Researcher: How can a nanobody grip a largely helical surface where greasy side chains lie among charged ones, covering the former without leaving the latter buried and unpaired? The target is a PIN domain-containing protein from Gemmataceae.

Target sequence: MALYLLDTTTLTLLQRRHTRVTAAVVAHATDTLGVTTVNVEEVVGGWFALLRRAKTTTQEGQAAQALADAMGLLARFAVLPTTEAALDRFDRLVKLKLNVGKMDLKMAAVALEVGATVVTNNARDFARVPGLSWEDWAV

Starting nanobody: QVQLVESGGGLVQAGGSLRLSCAASGSTISNYLVGWYRQAPGKQRELVAAILSGGATYYADSVKGRFTLSRDNAKNTVYLQMNSLKPEDTAVYYCNVYTGRDYWGQGTQVTVSS

Folding the sequences together gives this model.
């Protein structure tokens, strides 16, 4: 059994019922599928920002429904925190100056600490992280 | 910090098209909420379209089906393709990036003549 961590790009595709991503989730039914608290922050934070900016009932309803749907999706997966050990690794990764965003580096640090494979539709950034296993389930 | 430069505005006849660009520097914006807002004279700034981390999009009802938002992560740029433009789309269009605080561009004028 292997551990896979789905990033926000993969979660967005899954929520849209992308054919290949959905099939891949089914195909990994005997593996452990998770997300990190970094990805939860990205998803939840985005819809909360839109909810707070809503000017009409239509806008508010759409953002509120999207937030509810996102919470339902996230509840399907194990949620891994950014541990102290992962934060120590994140600090070392930052010092390598890999031109990778801090949120992606935090996710990578969690994956490296727990021996997980990152599942992402934005492989170019994760490919820069030394020692990280990654896959793109949309292709 | 994030610096935003909008481009692509101009004068166009009703029914025409324009593509707005929002090029970001200082930080990668692929993980953040990016929005296009517009403000017509004497009116409040309104959200037109937004793209979230991971690619989810939102459109105001007034532009749905006519405007398409996309992101090019390699260029750190967000685009707003505006088709079937109407005189009521006339406004200054602003790019916004939300990272926990708001960053705004200077705006680009779009004028749609009848």
């Amino acid at each position: 059994m292997a551990l896979y961590l789905l990033d926000t790009t993969t979660l967005t595709l899954l929520q849209r019922r992308h054919t290949r991503v959905t099939a891949a989730v089914v195909a990994h039914a005997t593996d452990t599928l998770g997300v990190t608290t970094v990805n939860v922050e990205e998803v939840v934070g985005g819809w909360f920002a839109l909810l707070r900016r809503a000017k009409t009932t239509t806008q508010e309803g759409q953002a509120a429904q999207a937030l509810a749907d996102a919470m339902g999706l996230l509840a399907r997966f194990a949620v891994l925190p950014t541990t102290e050990a992962a934060l120590d690794r994140f600090d070392r990764l930052v010092k390598l100056k890999l031109n990778v965003g801090k949120m992606d580096l935090k996710m990578a640090a969690v994956a490296l600490e727990v021996g997980a494979t990152v599942v992402t539709n934005n492989a170019r950034d994760f490919a820069r992280v030394p020692g990280l296993s990654w896959e793109d389930w949309a292709v | 910090q994030v610096q935003l430069v909008e481009s692509g505005g101009g004068l166009v006849q009703a029914g025409g098209s324009l593509r707005l660009s929002c090029a970001a520097s200082g930080s990668t914006i692929s993980n953040y909420l990016v929005g296009w807002y517009r403000q017509a004279p004497g009116k409040q700034r309104e959200l037109v379209a937004a793209i979230l981390s991971g690619g989810a999009t939102y459109y105001a009802d007034s532009v749905k089906g006519r405007f398409t938002l996309s992101r090019d992560n390699a260029k750190n740029t967000v685009y707003l393709q505006m088709n079937s433009l109407k005189p009521e789309d006339t406004a200054v269009y602003y790019c916004n990036v939300y990272t926990g605080r708001d960053y705004w561009g200077q705006g680009t004028q779009v004028t749609v003549s009848s």

Modeller: All structures and binding outcomes here are computed, not measured. Numbering is sequential along each chain, rather than by an antibody scheme. Substitutions are always in the binder, and each round is compared with the incumbent, the best design so far.

Researcher: What does the first round, Y32K/Y58F, do?

Modeller: It is expected to reduce affinity sharply. Y32 in CDR1 has no steady contact, while Y58 in CDR2 lies against target L50, Q59 and Q62 and hydrogen-bonds to Q59. Phenylalanine lacks the hydroxyl, but the variant has no reliable pose, so the cause is uncertain.

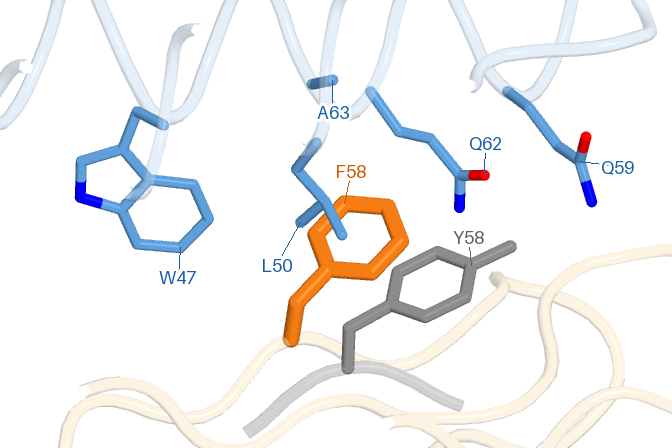
Y58F near target L50, Q59 and Q62, with the old side chain gray, the new one orange and target residues blue. In every panel, a dashed line is a polar contact in that particular model; the description keeps to bonds found in a majority of the models.

Researcher: And L52V/A56F, both in CDR2?

Modeller: A large predicted gain, making this the incumbent. A56 only grazes the target, whereas F56 nestles against its L11, T12, Q15, V43, A70 and L73. V52 keeps target G46 and W47 and trades L50 for V43. The pose shifts: binder L47 gains a backbone hydrogen bond to target Q62, while binder N31 and Y37 lose their hydrogen bonds. Burying the ring in a largely hydrophobic pocket plausibly outweighs those losses, though the two substitutions share the credit.

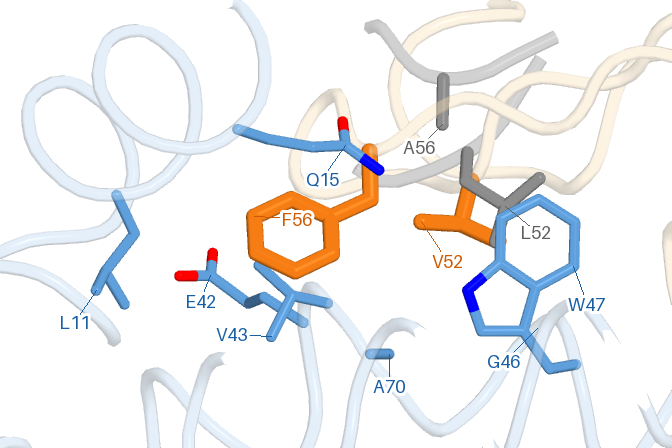
L52V/A56F among target L11, Q15, V43, W47 and A70.

Researcher: What about L33E/Y98E, in CDR1 and CDR3?

Modeller: The predicted loss is large, with no dependable pose. L33 normally covers target L50, and Y98 rests on target A49 and R53. Even with arginine nearby, carboxylates are probably poor replacements for that nonpolar cover.

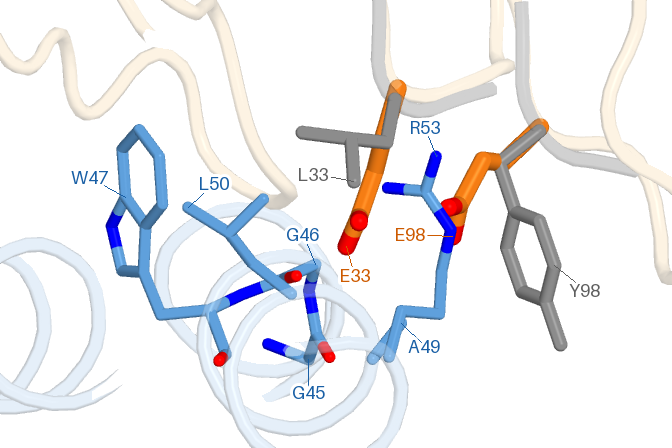
L33E/Y98E overlaid on the earlier pose, near target A49, L50 and R53.

Researcher: How does Y98L/D102Y fare in CDR3?

Modeller: It is expected to reduce affinity greatly. Tyrosine cannot reproduce D102's salt bridge to target R53, and leucine lacks Y98's flat face. No convincing pose emerges, perhaps because both changes weaken the hold on that arginine.

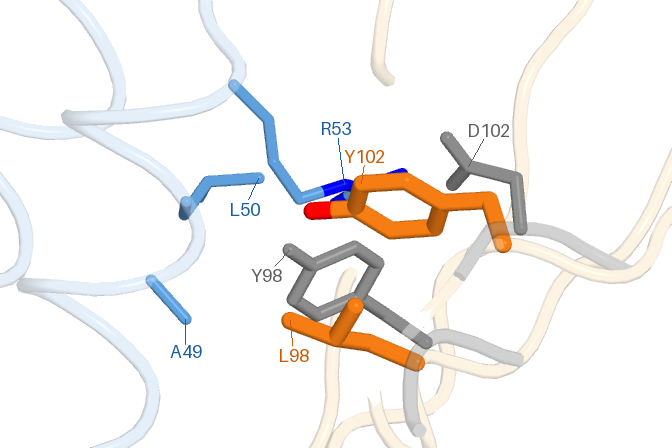
Y98L/D102Y overlaid on the earlier pose, near target A49, L50 and R53.

Researcher: Back in CDR2, G54R/F56N?

Modeller: A heavy predicted loss, without a settled pose. G54's backbone hydrogen-bonds to target T12 and the backbone of E42. Arginine may crowd that close approach, while asparagine is small and polar for F56's pocket.

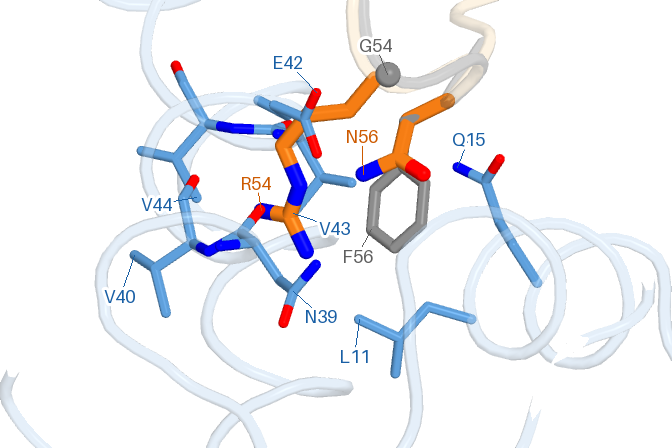
G54R/F56N overlaid on the earlier pose, near target L11, Q15, E42 and V43.

Researcher: And G54H/F56M at the same positions?

Modeller: This too is expected to reduce affinity substantially. H54 keeps the bond to target T12, touches T8 and hydrogen-bonds to E42, though the backbone pairing with E42 goes. M56 reaches only target L11, Q15 and V43, and V52 loses V43. The new contacts seemingly cannot repay a less filled pocket.

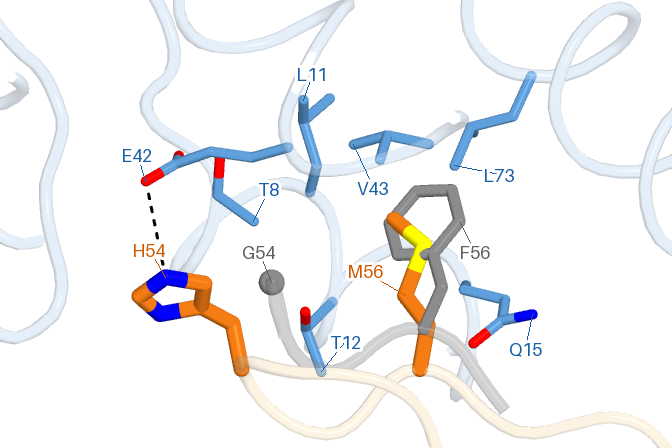
G54H/F56M among target T8, L11, T12, Q15, E42 and V43.

Researcher: What follows from V52A/Y98D?

Modeller: A large predicted loss. A52 retains target W47 but loses V43 and G46, and binder S53 and G54 lose their bonds to the target's E42 backbone. D98 exchanges the ring's packing for a salt bridge with target R53, which apparently does not compensate.

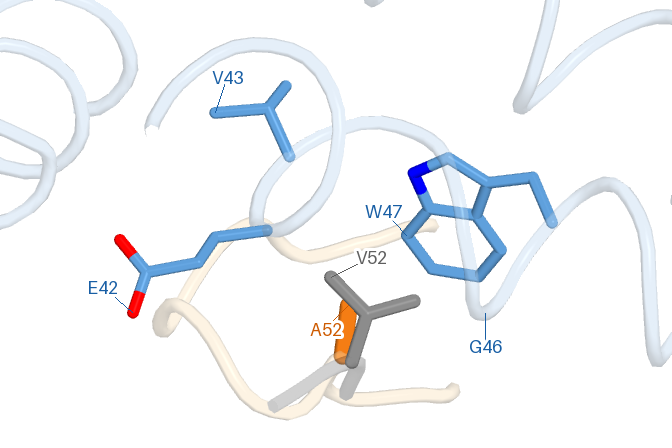
V52A beside target E42, V43, G46 and W47.

Researcher: What of S53K/T57F, within CDR2?

Modeller: Expect a steep predicted loss. S53 hydrogen-bonds to the backbone of target E42, whereas K53 hardly meets that residue despite its opposite charge. F57 preserves the backbone bond to target Q15 and adds packing on Q15 and R16. The lost serine bond may matter more.

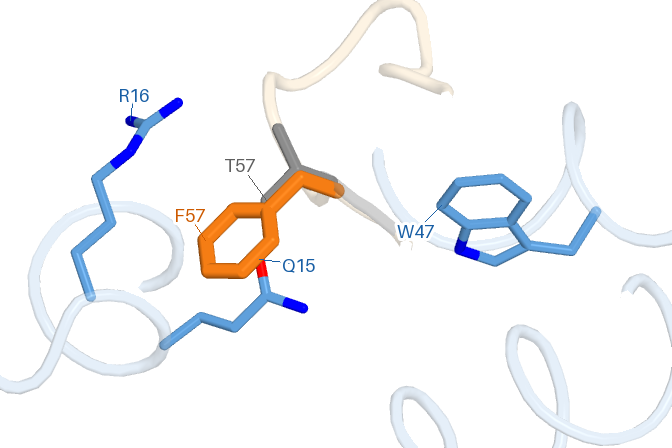
T57F beside target Q15, R16 and W47.

Researcher: And Y98L/T99G in CDR3?

Modeller: The pair is expected to reduce affinity markedly, and its placement is uncertain. Leucine again replaces the ring lying on target A49 and R53. T99 has no steady contact, but glycine could loosen the loop.

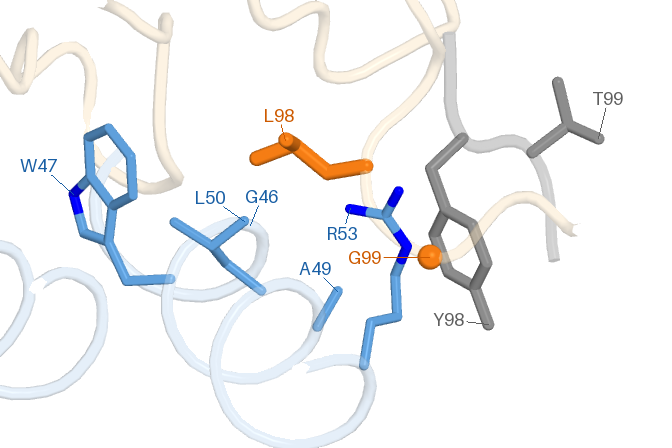
Y98L/T99G overlaid on the earlier pose, near target A49, L50 and R53.

Researcher: How about G54P/T57F?

Modeller: Another large predicted loss, with no trustworthy pose. Proline removes the backbone NH and restricts the turn where G54 meets target T12 and E42. That is a plausible cause, but F57 appears only in losing pairs and may contribute.

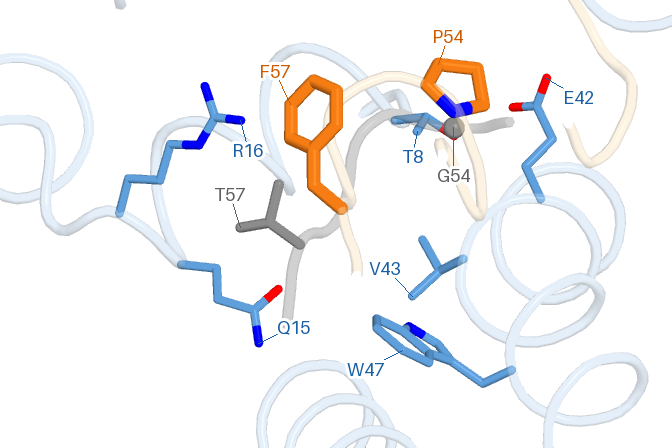
G54P/T57F near target Q15, R16, E42 and V43.

Researcher: What happens with I51N/F56V?

Modeller: It is expected to reduce affinity severely, leaving the pose unresolved. I51 merely brushes target R16 and W47, but may support CDR2 from within. Valine is hydrophobic, yet probably too short to reach target A70 and L73 as F56 does.

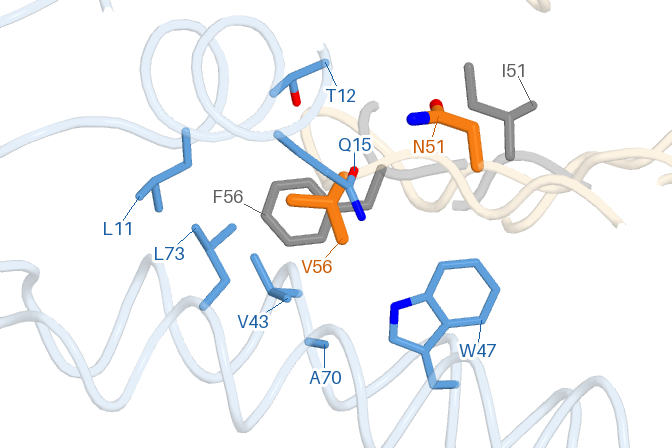
I51N/F56V near target L11, V43, A70 and L73.

Researcher: And the neighbours S53V/G54L?

Modeller: The outcome is a major predicted loss and no firm pose. Valine lacks serine's hydroxyl for bonding to the target's E42 backbone, and leucine adds bulk where the loop runs close. This stretch seems to need hydrogen bonds more than grease.

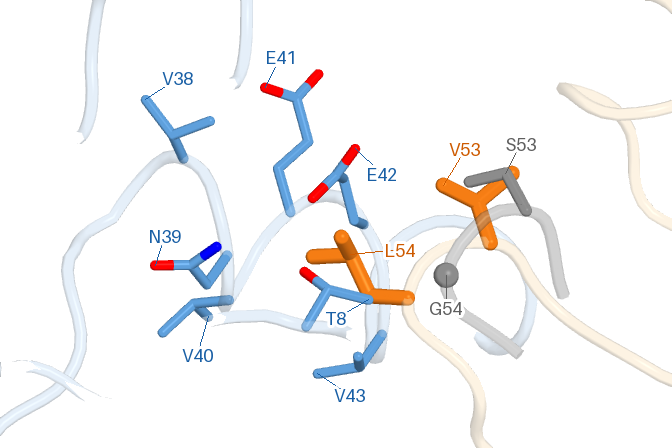
S53V/G54L overlaid on the earlier pose, near target T8, E42 and V43.

Researcher: What about G55S/T57A?

Modeller: These are expected to reduce affinity greatly. G55 and T57 bond through their backbones to target R16 and Q15 respectively, which the replacements could in principle still do. Loop shape may suffer, but without a credible pose the contacts offer no explanation.

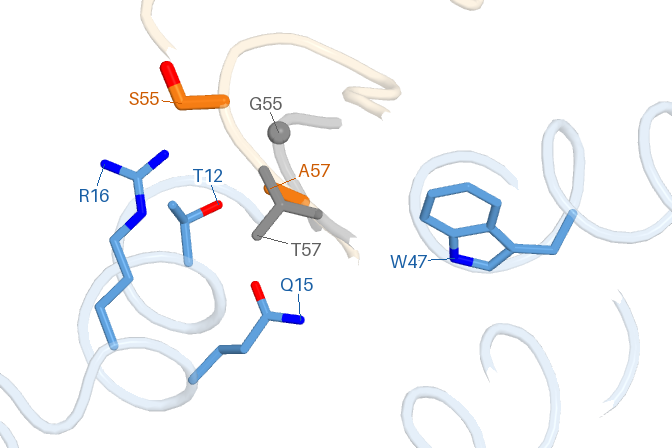
G55S/T57A near target T12, Q15 and R16.

Researcher: Where does L33Y/D102G land?

Modeller: At a large predicted loss, with no clear docking. Glycine gives up the salt bridge to target R53, and tyrosine may be too bulky for leucine's place against target L50.

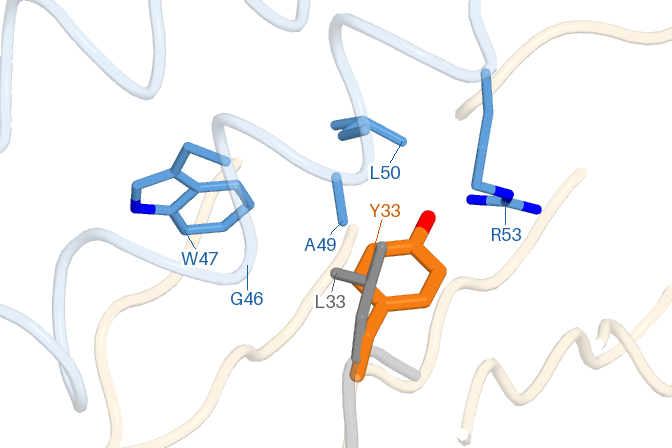
L33Y overlaid on the earlier pose, near target W47, L50 and R53.

Researcher: And G55Y/F56W?

Modeller: They are expected to reduce affinity strongly, again without an assured pose. Tyrosine could distort the turn beside target R16, and tryptophan may overfill the pocket between target L11 and V43.

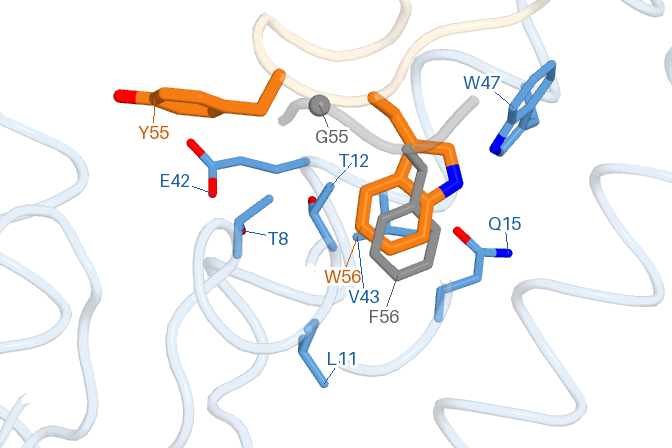
G55Y/F56W near target L11, T12, Q15 and V43.

Researcher: What does Y58M/D102E bring?

Modeller: It is expected to enhance affinity and becomes the incumbent. In the shifted pose, Y58 touches target W47, Q62, Q65 and A66. M58 keeps all but Q65, and F56 now also packs against W47. E102 retains the salt bridge to target R53 and lies along its side chain too. Methionine's flexibility and glutamate's extra reach may both improve the fit, though neither is tested alone.

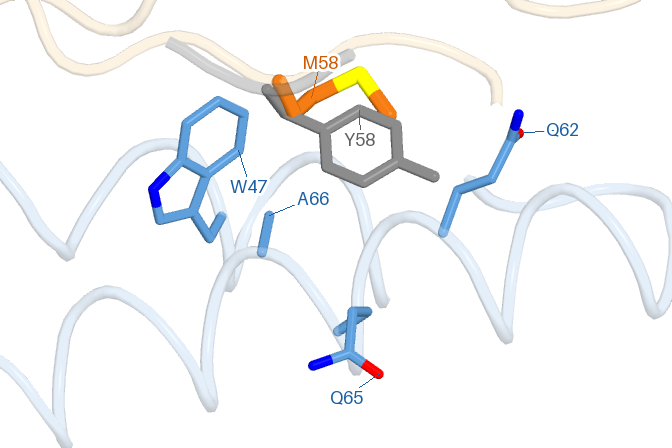
Y58M beside target W47, Q62, Q65 and A66.

Researcher: How does A50M/V52W compare with that?

Modeller: The predicted loss is large, and no pose is well supported. Binder A50 and V52 already sit against target W47, with V52 also meeting V43 and G46. Larger side chains probably push the surfaces apart.

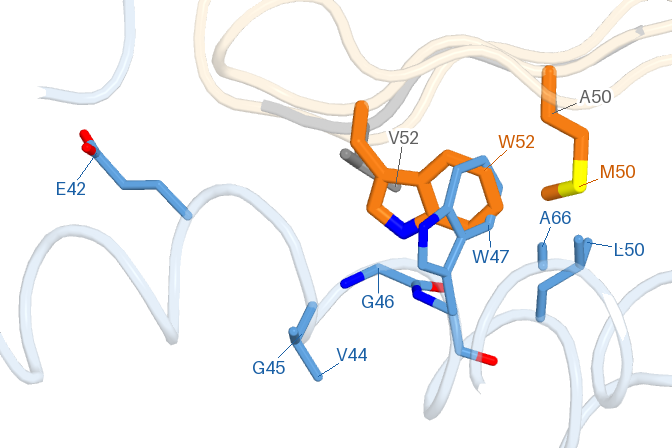
A50M/V52W overlaid on the earlier pose, near target G46, W47 and L50.

Researcher: And V52L/F56A?

Modeller: Restoring those starting residues is expected to reduce affinity sharply, with no secure pose. Alanine would vacate the pocket, and leucine may fit less well against target V43 and G46. This supports the value of V52 and F56 together, without separating them.

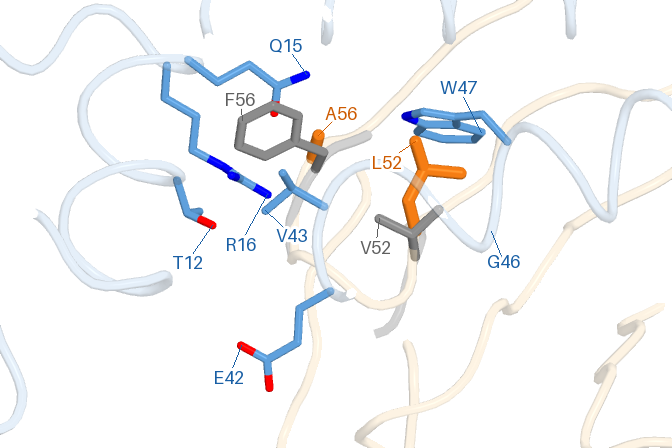
V52L/F56A overlaid on the earlier pose, near target Q15, V43, G46 and W47.

Researcher: Which design is best overall?

Modeller: The one carrying L52V/A56F/Y58M/D102E, which has a confidently modelled interface and a large predicted gain over the start.

Final sequence: QVQLVESGGGLVQAGGSLRLSCAASGSTISNYLVGWYRQAPGKQRELVAAIVSGGFTMYADSVKGRFTLSRDNAKNTVYLQMNSLKPEDTAVYYCNVYTGREYWGQGTQVTVSS

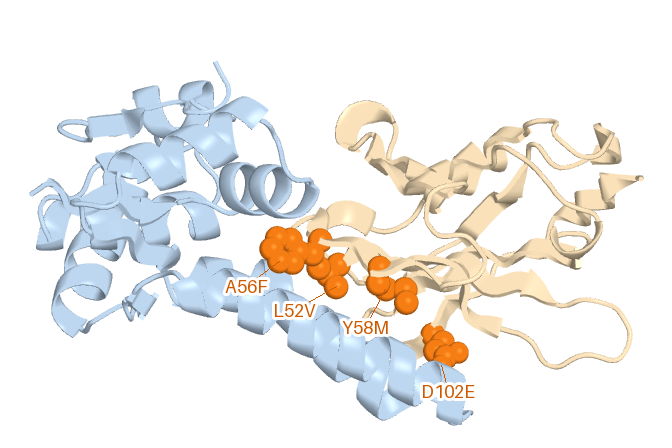
The final complex, with the target pale blue, the binder pale orange and side chains differing from the start as orange spheres.

Researcher: What does this target want from a binder?

Modeller: Substitutions come in pairs, so single-position preferences are inferences. The predictions favor phenylalanine at binder 56, filling the pocket around target L11, V43, A70 and L73. Compact A50 and V52 and flexible M58 surround target W47, while binder L33 and L47 cover target L50. Serine at 53, glycines at 54 and 55 and threonine at 57 let CDR2 hydrogen-bond to target T12, Q15, R16 and E42. Target R53 is best met by N96's hydrogen bond, Y98's ring and an acid at 102, glutamate in the best design. The predictions argue against bulk at binder 50 and 52 to 55, shrinking or enlarging F56, removing the charge at 102, and trading the packing at 33 or 98 for charge.